The starting design was a helical minibinder of 80 residues, sitting with its second and third helices against a largely helical face of its target, methenyltetrahydrofolate cyclohydrolase/5,10-methylenetetrahydrofolate dehydrogenase (NADP+) from Bacillales. All structures here were predicted, and every binding outcome was inferred from them, not measured.

The target sequence, possibly a single domain, was: MLFLIRATVHQQNLSNEELWTLWENEITIAKKAMESGKIISAYKVAGSKEVVLIYQADSHDELDRVFTAQLPLADYLTINEMTPIRPYLDFAEDVINRWGKKHNKNN

The binder began as: GHAATVARLRARTPRMNFEEASDAIVEAFLILLDLEVEHPKAGGEERERIERLQEATDELFDALHARVREALREKRARQQ

Computed backbone of the complex, before any changes:
Amino acid sequence: MLFLIRATVHQQNLSNEELWTLWENEITIAKKAMESGKIISAYKVAGSKEVVLIYQADSHDELDRVFTAQLPLADYLTINEMTPIRPYLDFAEDVINRWGKKHNKNN
Amino acid sequence: GHAATVARLRARTPRMNFEEASDAIVEAFLILLDLEVEHPKAGGEERERIERLQEATDELFDALHARVREALREKRARQQ
């Protein structure tokens, strides 16, 4: 299942160096997640501490575990958006085939 | 293997500083990614072994995050 995730990183009482240390470790994880297909794409919002990504999750429990508890920045994240999405062309195919209910085209 | 790595990291956790504990979270995360790939392919005793290791790795995560929080508190106490 694919999810659009928009998150904000909050520095809170971290020093700049502490923030960059945690974020560097988050980046190491993100690179591996992209290599494995858990992250389809990821973007840093220019000028703010926000990130936008497309995440491949197997369950809602996984989303909670990863983004609330496991990531190095878990204590410093607000998840602003977590929206279920699907590939547009899969939806397009379903429409063309009426979700497998299409009768013969006689046009 | 992964079991030895989890055991070593868990034993070291009480002595880790902020950077060491933060780095160890990455190692634990990568172990869980590998176990998620292996779990659906395994059966019988191998699957049970993977499930026990997943549980141990989850416990390691809890310990490491708590250690990071504690290490930050210790750092602030020294600055006061």

The binder's second helix lay along the target's Leu22, Asn25, Ile29 and Lys32, while its third reached the target's Ala69, Gln70 and the loop beyond. Throughout, swapped residues belong to the binder, and the residues they touched to the target.

The first mutant had tyrosine in place of Phe18, which rested against Glu18, Thr21 and Leu22, and asparagine in place of Asp58, which grazed Gln70. It ranked far worse than the start, with no reliable pose. The added hydroxyl may have suited the patch around Leu22 poorly.

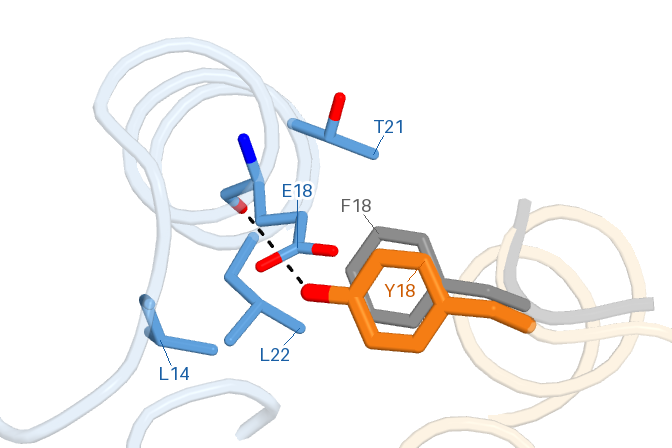
Tyrosine (orange) in place of Phe18 (gray), with the target's Glu18, Thr21 and Leu22 (blue). Each close-up shows one of several predicted models, with close polar atoms joined by dashes; only those that persist from model to model count as bonds in the text.

Next came methionine in place of Ile25, asparagine in place of Val26 and tryptophan in place of Leu30. Isoleucine had touched Pro72, valine Asn25, Thr28 and Ile29, and leucine Lys32. This mutant was far less likely to bind, by the model. It found no convincing position, perhaps because a compact nonpolar surface was disrupted.

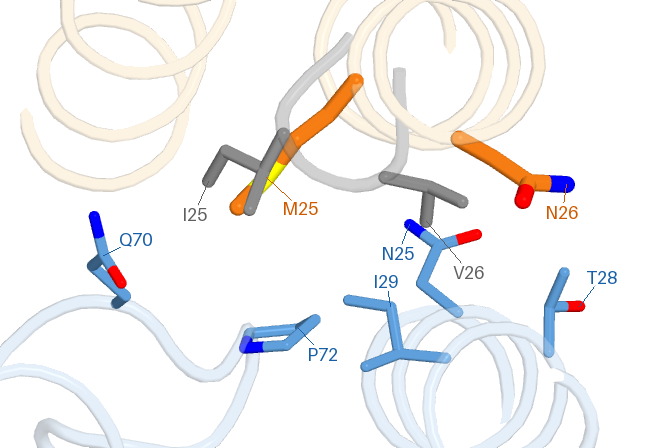
Asparagine in place of Val26 and methionine in place of Ile25, near the target's Asn25, Ile29 and Pro72.

Serine in place of His65 changed a residue hydrogen-bonded to the backbone of Ala69 and Gln70. The modelled interaction got much weaker. Serine only brushed Ala69, and the binder's Ile25 lost its packing against Pro72, so serine was probably too small to support this region.

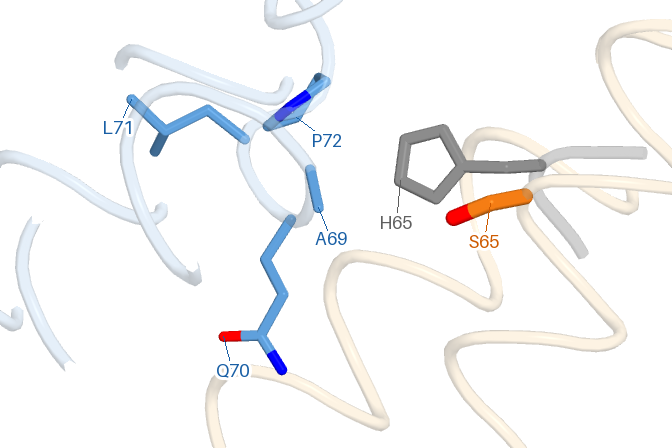
Serine in place of His65, beside the target's Ala69 and Gln70.

Asparagine in place of Asp23 neutralized a hydrogen-bond partner of Asn25. The ranking hardly moved, and the start remained the working design. The bond survived, suggesting that it needed no charge.

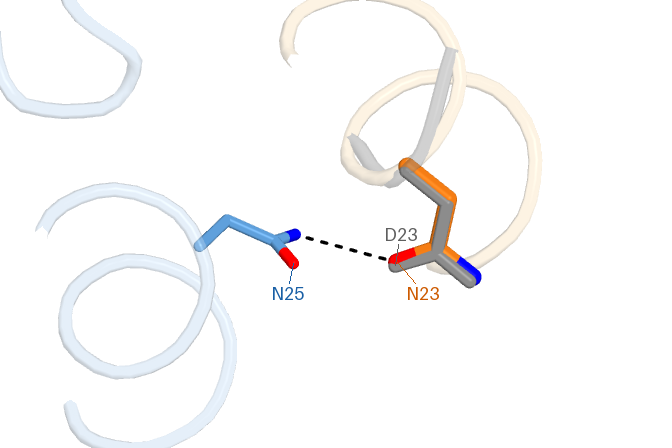
Asparagine in place of Asp23, with the target's Asn25.

Histidine in place of Leu32, which skimmed Gln70, was predicted to boost binding and entered the working design. Histidine made only faint contact with Arg65 and Gln70, too little to explain the gain.

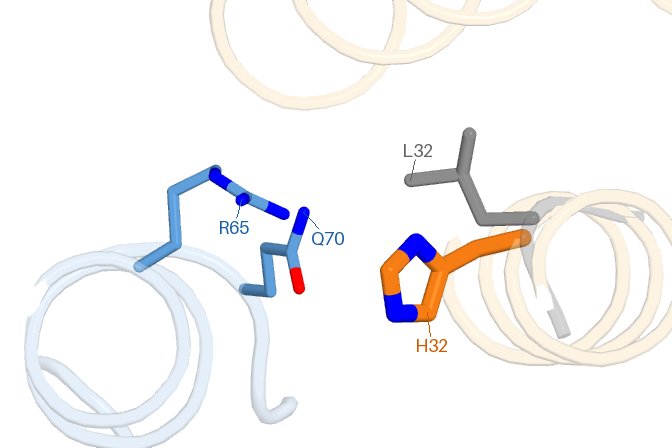
Histidine in place of Leu32, near the target's Arg65 and Gln70.

Leucine in place of Phe18, at the Leu22 patch, came with valine in place of Leu30, against Lys32. This was expected to be a much weaker binder. Valine kept its contact, whereas leucine scarcely reached Glu18, making the missing ring the likelier cause.

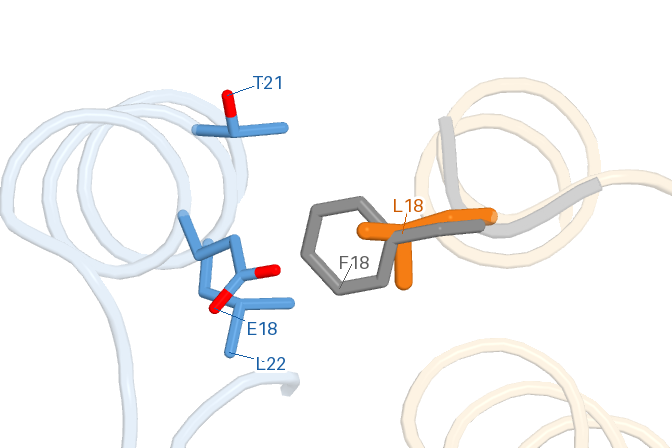
Leucine in place of Phe18, with the target's Glu18, Thr21 and Leu22.

Another mutant had phenylalanine in place of His65, then bonded to the backbone from Ala69 to Leu71, and histidine in place of Arg76, which engaged Asn13's backbone and Glu18's charge. It ranked about level and was set aside. Phenylalanine lay against Ala69, Gln70 and Ala74, and histidine hydrogen-bonded to Glu18. Packing may have compensated for the lost backbone bonds.

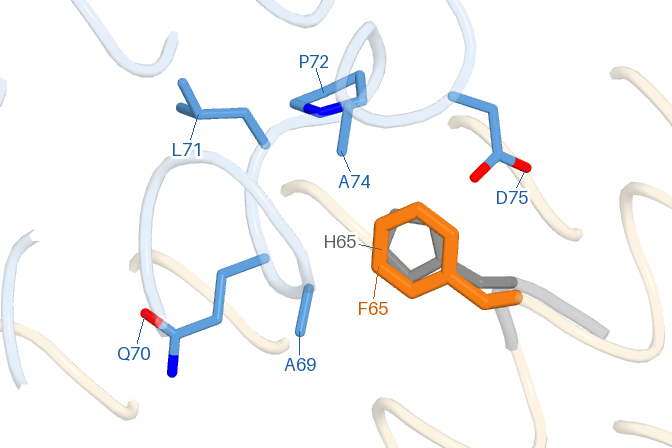
Phenylalanine in place of His65, beside the target's Ala69, Gln70 and Ala74.

Then came leucine in place of Ile25, asparagine in place of Phe29 and arginine in place of Val68. Isoleucine had touched Pro72, phenylalanine had nestled among Ile29, Val66, Gln70 and Leu71, and valine had lacked a steady partner. The modelled interaction got stronger, and all three joined the working design. Leucine made only light contacts, but asparagine hydrogen-bonded to Gln70's backbone and arginine to Pro72's. Those bonds plausibly outweighed the ones lost to the target's Asn25, though no swap was isolated.

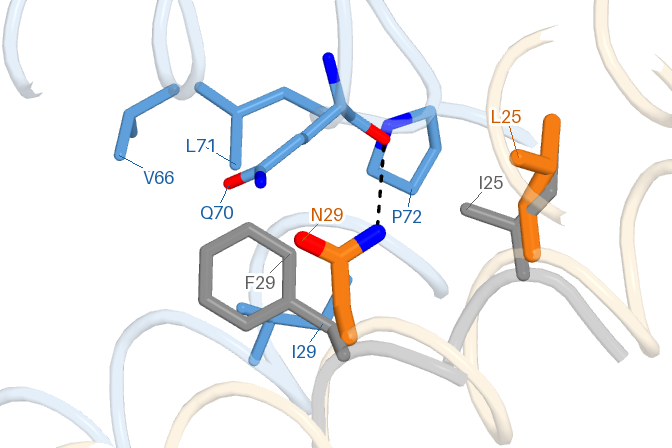
Asparagine in place of Phe29 and leucine in place of Ile25, near the target's Ile29, Gln70 and Pro72.

Arginine in place of Phe18, serine in place of Asn29 and glutamate in place of Asp34 altered, respectively, packing against Leu22, contacts with Ile29 and Gln70, and a salt bridge to Lys32. Together they were predicted to diminish binding sharply. Serine retained the backbone bond, but arginine only grazed Glu18 and glutamate found no lasting partner, so the lost packing and bridge were the likelier causes.

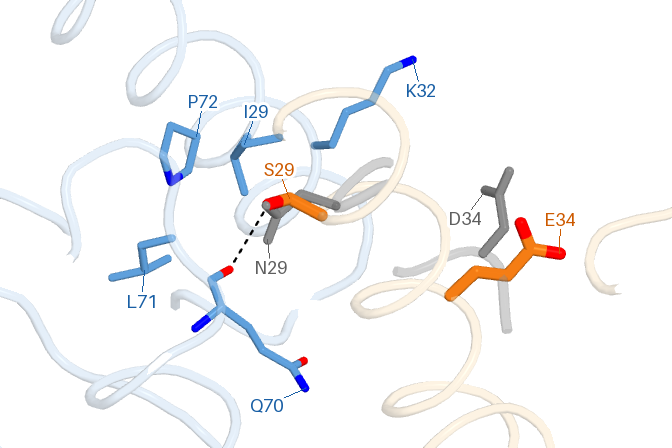
Serine in place of Asn29 and glutamate in place of Asp34, with the target's Ile29, Lys32 and Gln70.

Three neighbours of Gln70 then changed: phenylalanine in place of Asn29, leucine in place of His32 and tyrosine in place of Asp58, which also brushed Arg65. The mutant ranked far worse. Phenylalanine regained its old packing and tyrosine leaned on Arg65, but leucine hardly met Gln70. Losing Asn29's backbone bond and the binder's Asp34 salt bridge may have contributed.

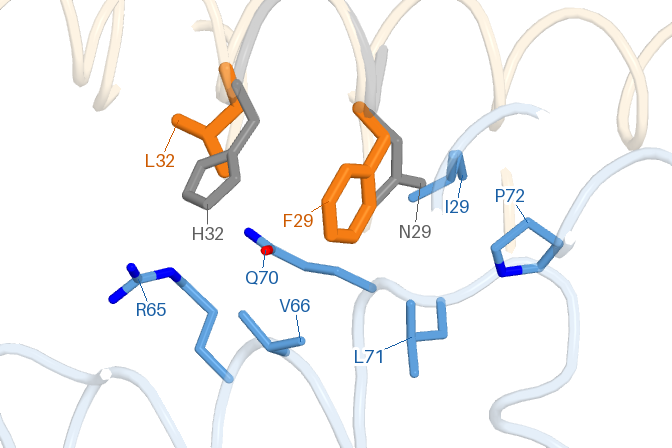
Phenylalanine in place of Asn29 and leucine in place of His32, near the target's Ile29, Val66 and Gln70.

Glutamine in place of Leu25, which lightly touched Ile29 and Gln70, left predicted binding essentially unchanged and was not kept. Its contacts were also glancing, suggesting that this position now contributed little.

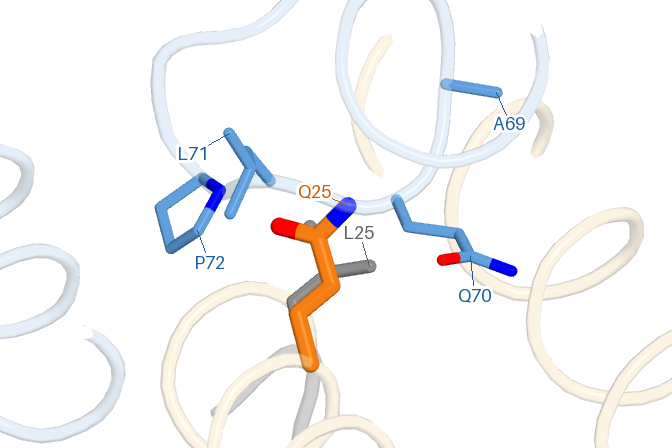
Glutamine in place of Leu25, beside the target's Ala69 through Pro72.

Serine in place of Leu72 shortened a side chain loosely touching Asn13, Leu14, Glu18 and Tyr76. The result was less likely to bind, by the model. Serine grazed only Asn13, so even loose nonpolar cover seemed useful.

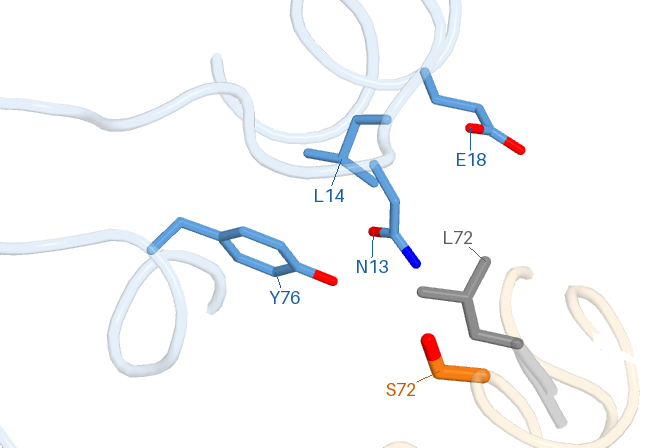
Serine in place of Leu72, with the target's Asn13, Leu14 and Tyr76.

Tyrosine in place of Asp58, which skimmed Arg65 and Gln70, returned alongside methionine in place of His65, the backbone partner of Ala69 and Gln70. The pair ranked better and entered the working design. Tyrosine both packed against and hydrogen-bonded to Arg65, methionine rested on Ala69, and the binder's Arg68 gained a salt bridge to Asp75. Any of these could have helped.

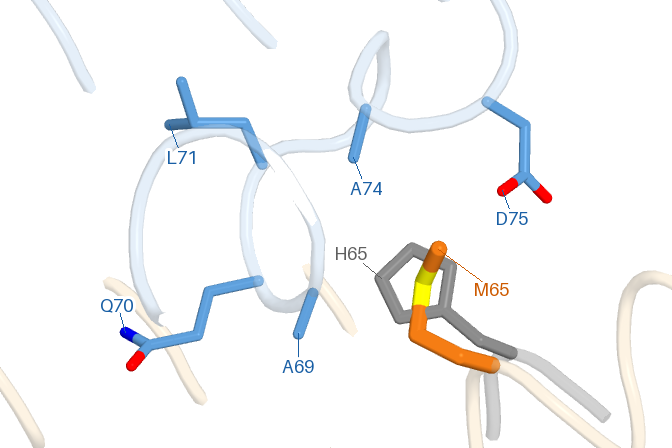
Methionine in place of His65, near the target's Ala69, Gln70 and Asp75.

Serine in place of Asp23, which brushed Asn25, accompanied glutamine in place of Leu30, against Lys32, and tryptophan in place of Leu72, near Asn13, Leu14 and Tyr76. A far weaker binder was expected. No dependable pose emerged, leaving no contacts to explain why.

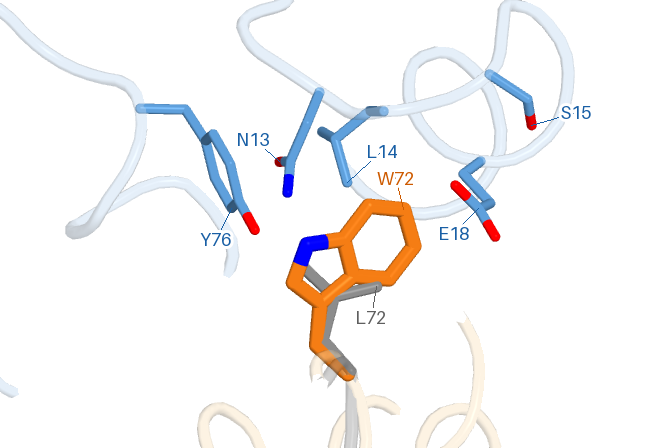
Tryptophan in place of Leu72, laid onto the earlier design's pose, with the target's Asn13, Leu14 and Tyr76.

Another mutant combined asparagine in place of Asp23, near Asn25, glutamine in place of Asn29, bonded to Gln70, and glutamine in place of Asp34, paired with Lys32. The modelled interaction got much weaker. The backbone bond persisted, but the salt bridge vanished and the binder's Val26 and Leu33 lost packing. The missing charge or the longer side chain at 29 may have unsettled the helix.

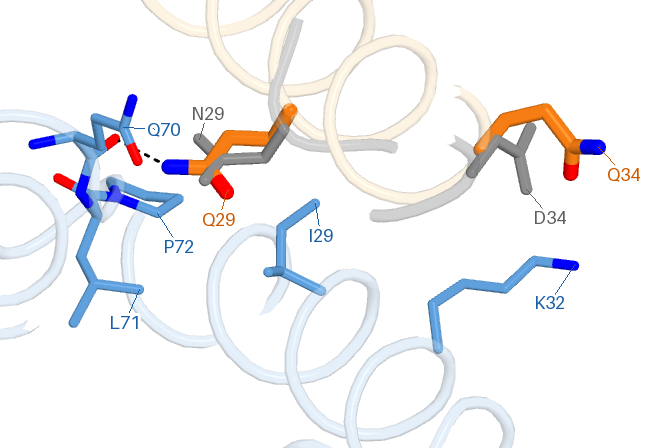
Glutamine in place of both Asn29 and Asp34, with the target's Ile29, Lys32 and Gln70.

Tryptophan in place of Leu33, which lay against Lys32, Ala33 and Lys38, came with methionine in place of Arg68 and lysine in place of Arg69, both partners of Asp75. This ranked far worse. Tryptophan met Lys38 and Val66, and lysine kept its bridge, but methionine turned to Leu22. Giving up Arg68's links to Pro72 and Asp75 was one plausible cost.

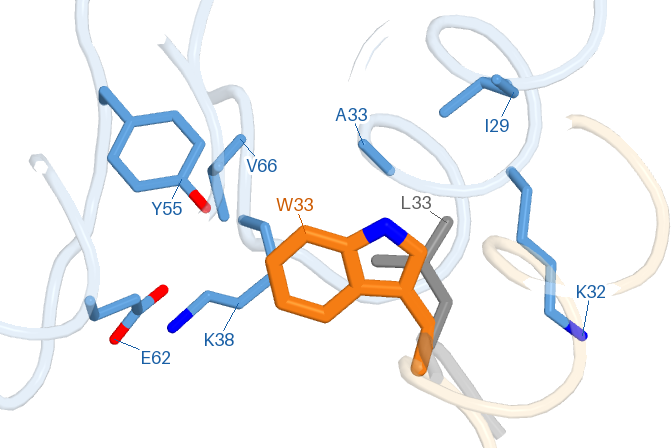
Tryptophan in place of Leu33, near the target's Lys32, Ala33, Lys38 and Val66.

Threonine in place of Asn29, which touched Ile29 and Gln70, was paired with asparagine in place of Arg69, which bridged to Asp75. The swaps were predicted to diminish binding greatly. The binder could not be placed with confidence, perhaps because polar anchors on both helices had changed.

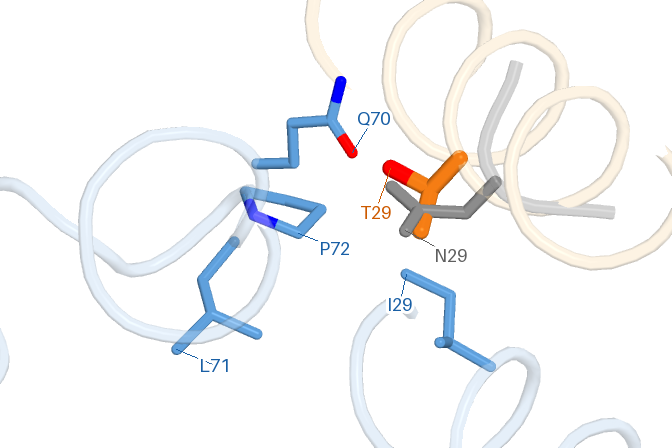
Threonine in place of Asn29, beside the target's Ile29 and Gln70.

The best design overall therefore carried Leu25, Asn29, His32, Tyr58, Met65 and Arg68. It ranked far better than the start and had a confidently predicted interface.

Its sequence was: GHAATVARLRARTPRMNFEEASDALVEANLIHLDLEVEHPKAGGEERERIERLQEATYELFDALMARRREALREKRARQQ

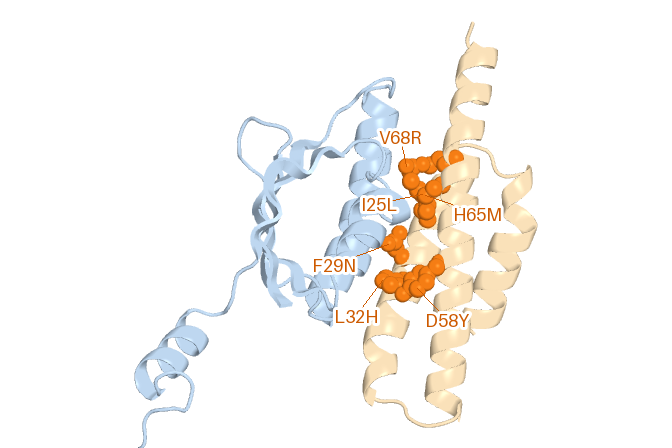
The final complex, with the target pale blue, the binder pale orange and side chains differing from the start as orange spheres.

On the binder's second helix, the predictions favored nonpolar packing by Phe18, Val26, Leu30 and Leu33 along the target's Leu22 to Ala33, with Asn29 bonding to the backbone of the target's Gln70 and Asp34 pairing with its Lys32. On the third, they favored Tyr58 and Phe61 against the target's Arg65 and Gln70, a sizeable side chain at 65, and leucine at 72. Positive residues completed the interface, with Arg68 and Arg69 facing the target's Asp75, and Lys75 and Arg76 its Glu18.

The clearest thing to avoid, by the model, was shrinking binder position 65 or 72 to serine. Replacing Phe18, Asn29, Leu30, Asp34 or the arginines facing Asp75 was also disfavored, though that evidence came only from combined swaps.